This site on a YlxR domain-containing protein from Microlunatus poses a problem of mixed chemistry. Its helices expose small and hydrophobic side chains among charged ones, with a loop running alongside. A binder has to cover the nonpolar surface without leaving nearby charges stripped of water and unpaired.

Target: MTEPAPVGGPGGPVRTCVGCRRRDAQDRLLRVVAEGTGVRVDPRRRAPGRGAYVHPDPACVALAVRKRAFGRTLRAPVDAAGAGESLLAHLGTNPSGTALGPGAGSG

Starting design, a 90-residue minibinder: PKYVYLEVKANGKKYKVRIRVNEKVFDRLREVLGGNKKVRFDGDYIVENFSGFKFKKEEDIKPFAELIMIILKERFGIPLNLADMELIKQ

Backbone model:
């Protein structure tokens, strides 16, 4: 395989964060895919289908939700608030999350 | 007046987002959040601790607070107003 890689350097191809709209190396971004009306985090970037990329920062997730960027980018009927809640849970110190939902300890 | 506080950290510094609410909204929040161990209630206050999220800079806090407001409105039917929001540095 001799096709040149997309410009982006050692972190892989360059993608645009759907939250802050800045370009960054793919390995600095979290890939998400549509799953029903929600999103699923794809940290290994192996899930089939269209993906959206967002910095793993609560601020960038918040911007993406405010702009309803996940549904637009994924071309799917994404519940923006639900996506935000799921991504905040992923970004918390534990997958069991501390957002404004039912609280749970680690399992 | 009743208040909701979101306790957050940015760049190692502590902040509170204070959101003024009326009694009707406060009672609805108490109903929705009653089982959440990260939320405490104190008469005229609801406080949720988000110190587990590490924000890089102070200006990242407002988008996060706005996301919380979107979730409350769209998932729970509880609208809050941005005009009632204030960022308080500890």
């Amino acid at each position: 395989m001799t096709e040149p890689a997309p410009v982006g350097g050692p972190g892989g191809p360059v993608r645009t964060c759907v939250g802050c709209r800045r370009r960054d190396a793919q390995d600095r971004l979290l890939r998400v895919v549509a799953e029903g009306t929600g999103v699923r985090v794809d940290p290994r970037r192996r899930a089939p289908g269209r993906g959206a990329y967002v910095h793993p920062d609560p601020a960038c997730v918040a911007l993406a939700v405010r702009k309803r960027a996940f549904g637009r980018t994924l071309r799917a009927p994404v519940d923006a608030a639900g996506a935000g809640e799921s991504l905040l849970a992923h970004l918390g110190t534990n997958p069991s999350g501390t957002a404004l939902g039912p609280g749970a300890g680690s399992g | 007046p009743k208040y909701v506080y979101l306790e957050v950290k940015a760049n190692g510094k502590k902040y509170k987002v204070r959101i003024r609410v009326n009694e009707k909204v406060f009672d609805r929040l108490r109903e929705v959040l009653g089982g959440n161990k990260k939320v405490r209630f104190d008469g005229d206050y609801i406080v949720e601790n988000f110190s587990g999220f590490k924000f890089k800079k102070e200006e990242d806090i407002k988008p996060f607070a706005e996301l919380i407001m979107i979730i409350l409105k769209e998932r729970f039917g509880i609208p809050l107003n941005l005009a009632d929001m204030e960022l308080i540095k500890q």

The binder's second helix lay across target P58, A62, V65, A81 and L88, with salt bridges to target R66, R68 and E85. Binder L33, I68 and L72 met the target's loop at L100. All structures and binding changes described here were computed, and none was checked by experiment. Each round's substitutions were made on the best design so far, called the reference.

## Round 1: K38→D

K38→D left predicted binding about level. The binder's loop lysine had rested against target T98, whereas the shorter aspartate found no lasting partner, and binder L33 lost touch with target L100. Neither contact seemed essential, and the reference was kept.

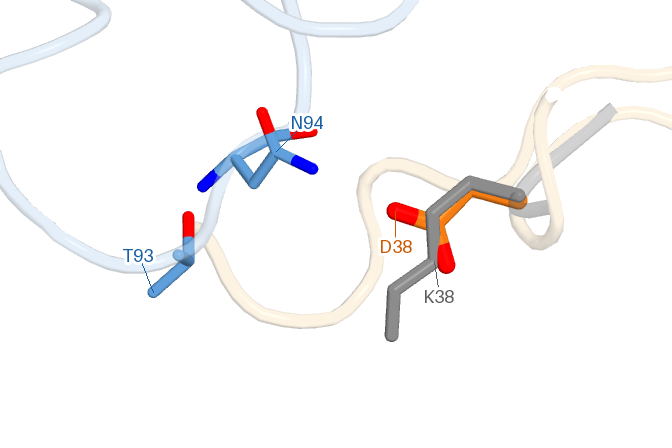
K38→D near target T93 and N94, with the old binder laid onto the new pose, the old side chain gray, the new one orange and target residues blue. Each close-up shows one of several predicted models, with close polar atoms joined by dashes; the text follows the consensus of the predictions, so the two can differ.

## Round 2: E48→F

With E48→F, the design was neither a better nor a poorer predicted binder. The glutamate, on the binder's fourth strand, had grazed target T98, A99 and L100. Phenylalanine settled against that leucine, but this reasonable hydrophobic match brought no clear gain and was not kept.

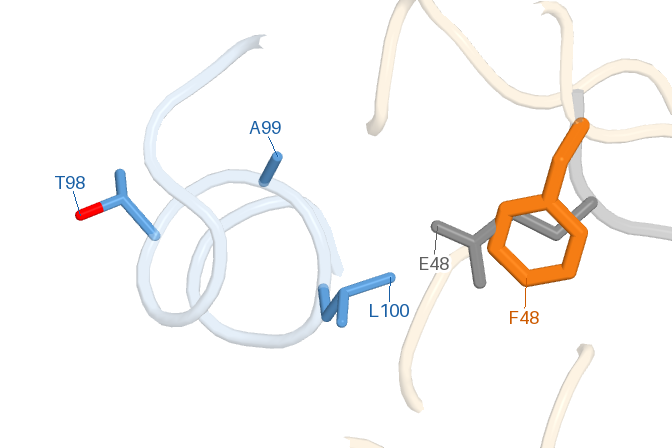
E48→F beside target T98, A99 and L100.

## Round 3: F76→Y

F76→Y gave a better predicted binder. In the binder's second helix, phenylalanine had only brushed target L100. Tyrosine lay against target E85 and G101 and hydrogen-bonded to E85. Its hydroxyl probably helped by giving the carboxylate a partner while preserving the ring. This became the reference.

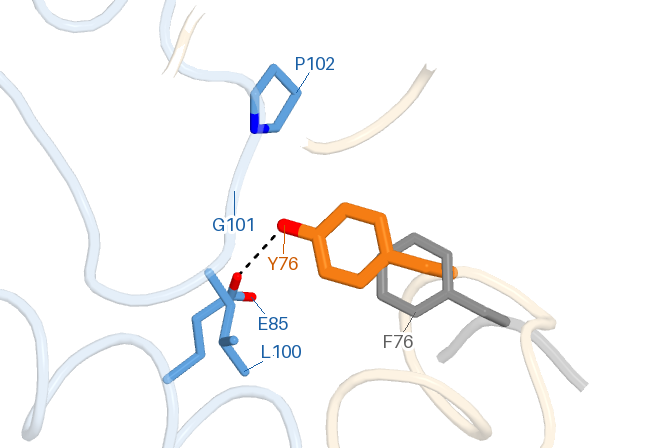
F76→Y with target E85, L100, G101 and P102.

## Round 4: V32→I/E66→I

The pair V32→I/E66→I made a far poorer predicted binder. In the binder's first helix, position 32 lost its faint contact with the target loop around L100. In the second, isoleucine only skimmed target R66, where glutamate had formed a salt bridge. Losing that pairing was a plausible cost, but the substitutions could not be judged separately.

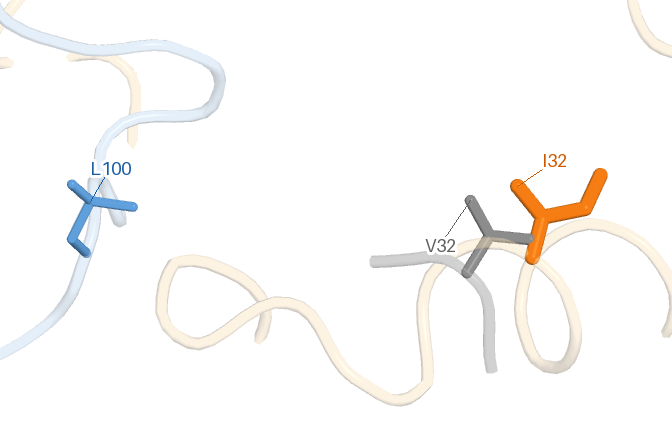
V32→I near target L100.

## Round 5: Y76→R

A far poorer predicted binder came from Y76→R. Tyrosine had hydrogen-bonded to target E85, and arginine could in principle have paired with the same acid, yet the variant had no reliable placement. Since both phenylalanine and tyrosine had been accommodated, the position appeared to need a ring more than a positive charge.

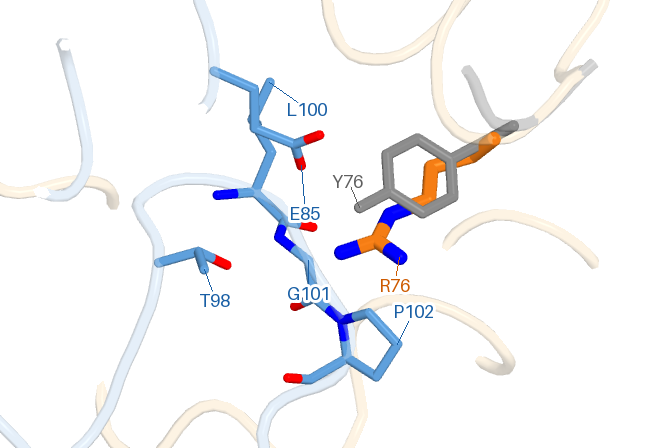
Y76→R laid onto the earlier pose, with target E85, L100, G101 and P102.

## Round 6: G35→K/E66→F

G35→K/E66→F was a much poorer predicted binder, with no trustworthy pose. The binder's loop glycine had been in slight contact with target A104, and its E66 had paired with target R66. Restricting a flexible loop or removing the acid could each have done harm.

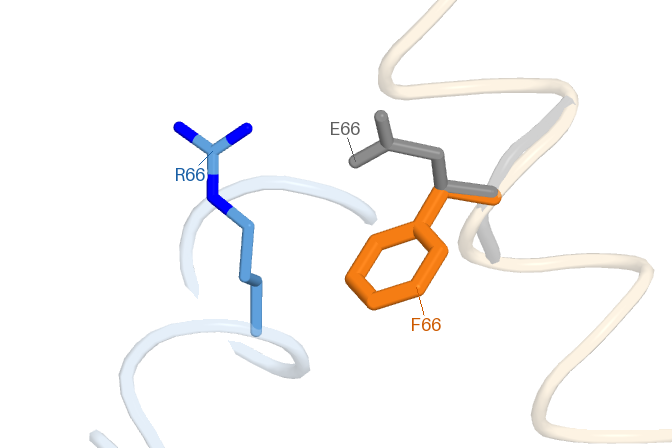
E66→F laid onto the earlier pose, beside target R66.

## Round 7: E66→R

On its own, E66→R produced a poorer predicted binder. The salt bridge to target R66 gave way to two positive charges close together, which presumably repelled. Every variant lacking the binder's glutamate here had fared worse, consistent with a preference for an acid, though only this one isolated the position.

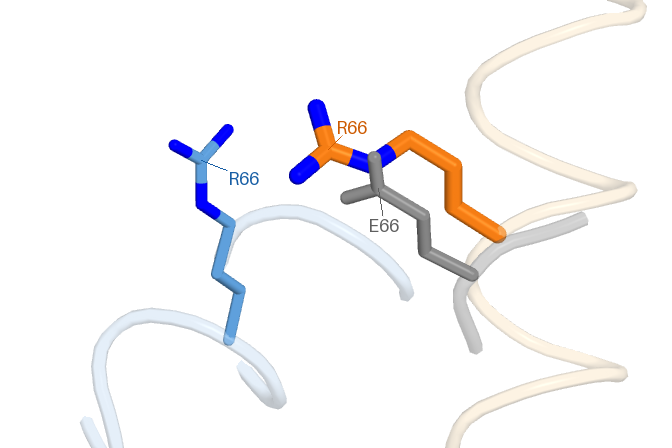
E66→R facing target R66.

## Round 8: E74→V

E74→V yielded a far poorer predicted binder that could not be placed with confidence. The binder's glutamate had bridged to target R68 and leaned on A81, despite lying near the like-charged D79. Valine offers neither the charge nor the reach, and its branching suits helices poorly, so several causes were possible.

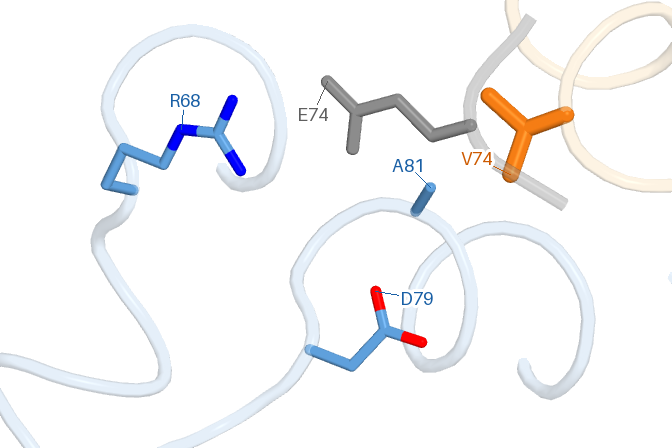
E74→V laid onto the earlier pose, with target R68, D79 and A81.

## Round 9: I68→K

After I68→K, the design was a poorer predicted binder. Isoleucine in the binder's second helix had sat against target L100. In a different pose, lysine lay along target E85 and L88 and formed a salt bridge with E85. The new ion pair apparently did not repay the loss of the original hydrophobic fit.

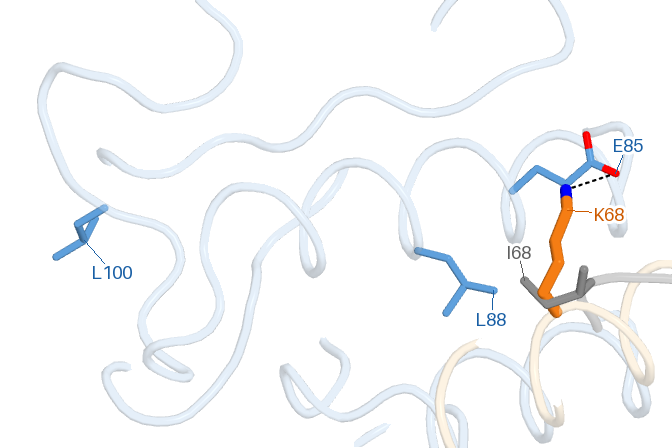
I68→K among target E85, L88 and L100.

## Round 10: V4→F/I70→F

Together, V4→F/I70→F made a better predicted binder and became the reference. Position 4, on the binder's first strand, had no stable target contact before or after. At position 70, isoleucine had hardly reached target A81, while phenylalanine covered V65, A80 and A81, and neighboring binder I71 gained target G84.

A broad ring suits a surface of such small side chains, making F70 the likelier contributor, although it was never tested alone. The gain came even as binder E66 and E74 lost their salt bridges, so those pairings were not indispensable in every design.

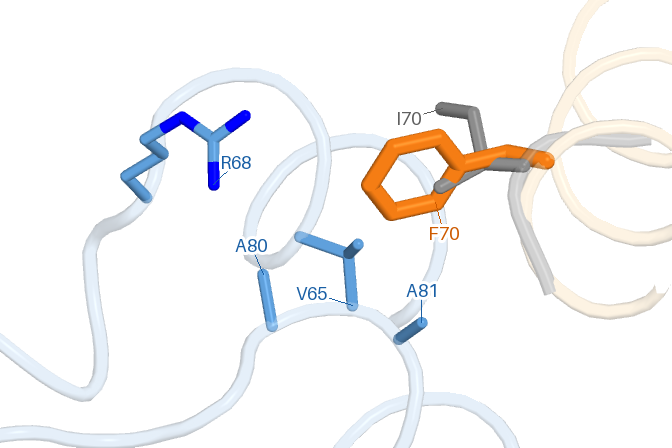
I70→F against target V65, R68, A80 and A81.

## Round 11: E48→R/I68→K

E48→R/I68→K resulted in a far poorer predicted binder. Binder position 48 lost its light touch on target A99 and L100, and position 68 left L100 for a glancing contact with L88. The pose shifted, and binder F53 came off target L88 and L91. A new salt bridge from binder K56 to target D57 did not compensate. K68 had already hurt alone, but R48 may have added to the damage.

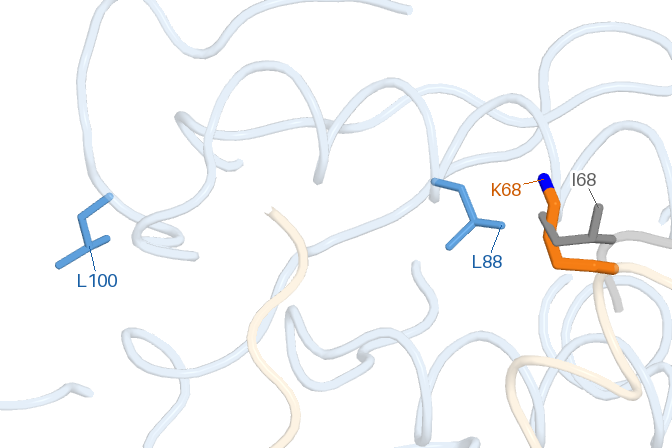
I68→K near target L88 and L100.

## Round 12: Y5→E

Y5→E made the design a better predicted binder, and it was carried forward. Neither residue at this position on the binder's first strand held a target contact. Elsewhere, binder L67 gained target V61 and binder Y76 gained target L100, while binder I71 lost target G84. Any effect was presumably indirect, and the contacts did not establish its cause.

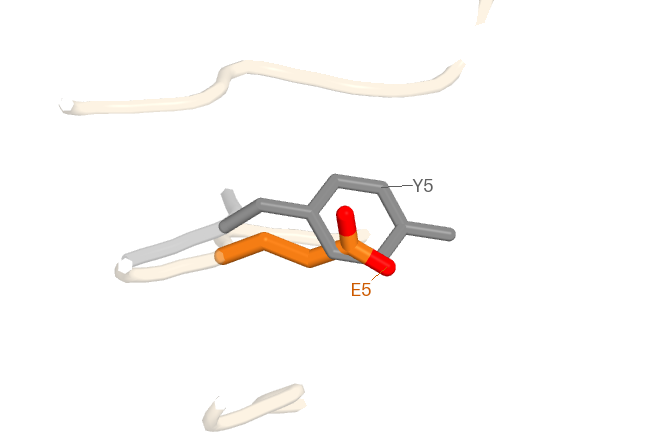
Y5→E, with no target residue close enough to be drawn.

## Round 13: K2→H

Predicted binding was essentially unchanged by K2→H. Lysine and histidine alike stayed clear of the target on the binder's first strand, and the reference stood.

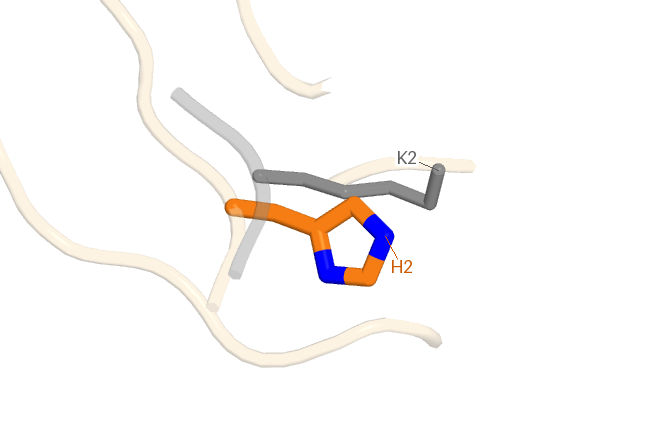
K2→H, with no target residue near enough to appear.

## Round 14: F64→Y

F64→Y led to a poorer predicted binder. Either ring, projecting from the binder's second helix, met target P58 and L88. With tyrosine, however, binder F53 lost target L88, while binder P63 gained target A59. Unlike at position 76, the hydroxyl found no hydrogen-bond partner on the target, and it may have crowded this nonpolar patch.

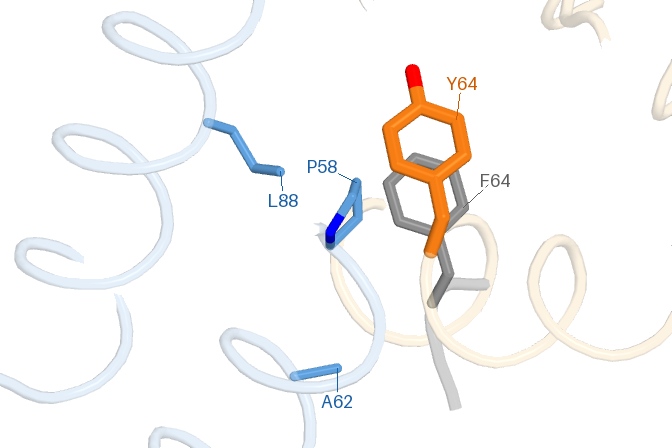
F64→Y with target P58, A62 and L88.

## Round 15: P63→L

A better predicted binder followed from P63→L, which became the reference. The binder's proline had just grazed target A62, whereas leucine nestled against the target's own L63. The added hydrophobic contact probably helped, and removing proline may also have steadied the binder's second helix.

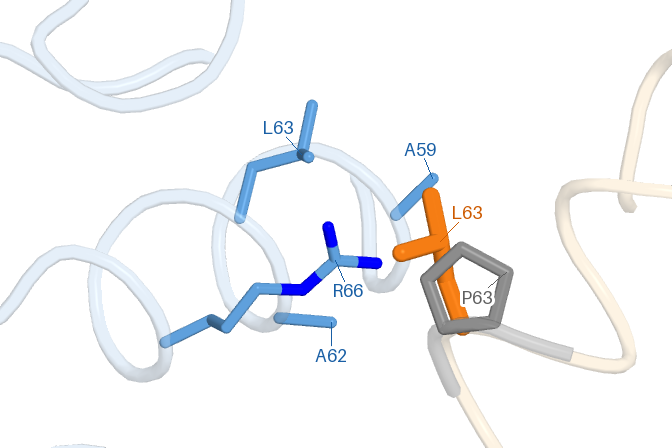
P63→L beside target A59, A62, L63 and R66.

## Round 16: L67→R

L67→R gave a much poorer predicted binder, for which no dependable pose emerged. The binder's leucine had sat at the heart of the interface, among target V61, A62, V65 and L88. Those side chains offer nothing to balance a charge, so a bulky arginine was probably too costly to bury.

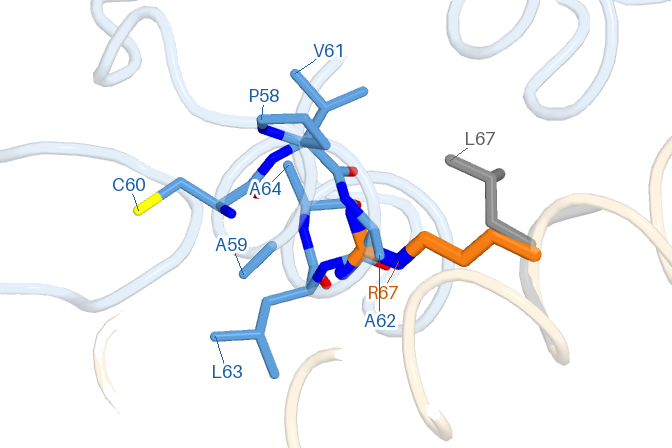
L67→R laid onto the earlier pose, along the target stretch from P58 to A64.

## Round 17: I68→L

The I68→L variant was about as good a predicted binder as the reference, which was retained. Leucine preserved the contact with target L100, and binder I71 regained target G84. Set beside the lysine variants, this suggested that hydrophobic character mattered more here than exact branching.

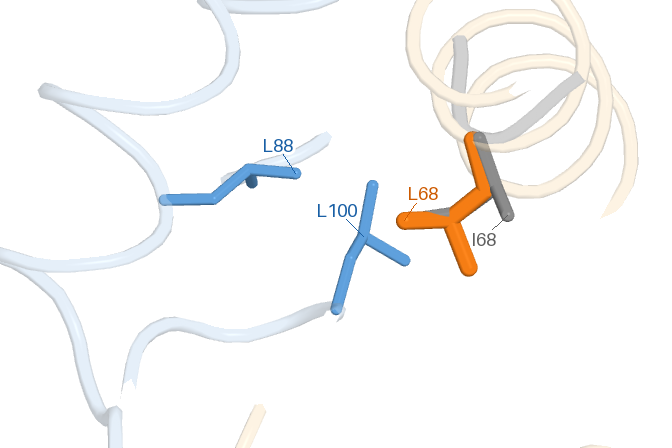
I68→L with target L88 and L100.

## What the target wants

The best design came from round 15 and carried V4→F/Y5→E/P63→L/I70→F/F76→Y. It was a far better predicted binder than the start, with a confidently modelled interface.

Final design: PKYFELEVKANGKKYKVRIRVNEKVFDRLREVLGGNKKVRFDGDYIVENFSGFKFKKEEDIKLFAELIMFILKERYGIPLNLADMELIKQ

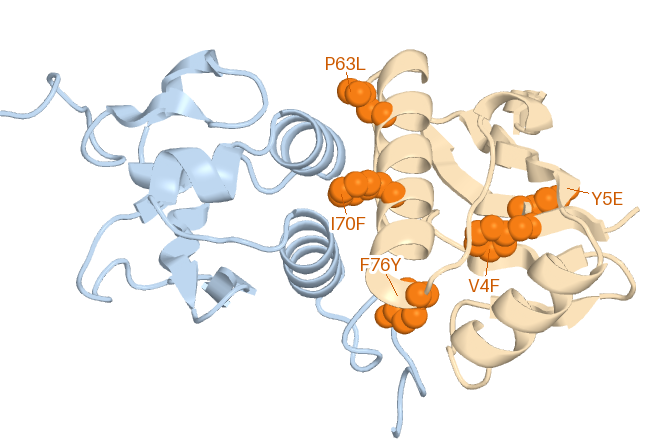
The final complex, with the target pale blue, the binder pale orange and the side chains that differ from the start as orange spheres.

The predictions favored a hydrophobic center on the binder's second helix: leucine at 63 against target L63, phenylalanine at 64 against P58 and L88, leucine at 67 among V61, A62, V65 and L88, and isoleucine or leucine at 68 against L100. Binder F53, never varied, extended this surface. Phenylalanine at 70 appeared to suit the target patch around A80 and A81, though it arrived with a second substitution.

At the rim, they favored tyrosine at binder 76 to hydrogen-bond with target E85, and glutamate at 66, whose salt bridge to target R66 was present again in the final model. Glutamate was also preferred to valine at binder 74, even though it ended up only resting on target A81. The models argued against positive charge at binder 66, 67, 68 and 76, and against a hydroxyl on the ring at 64.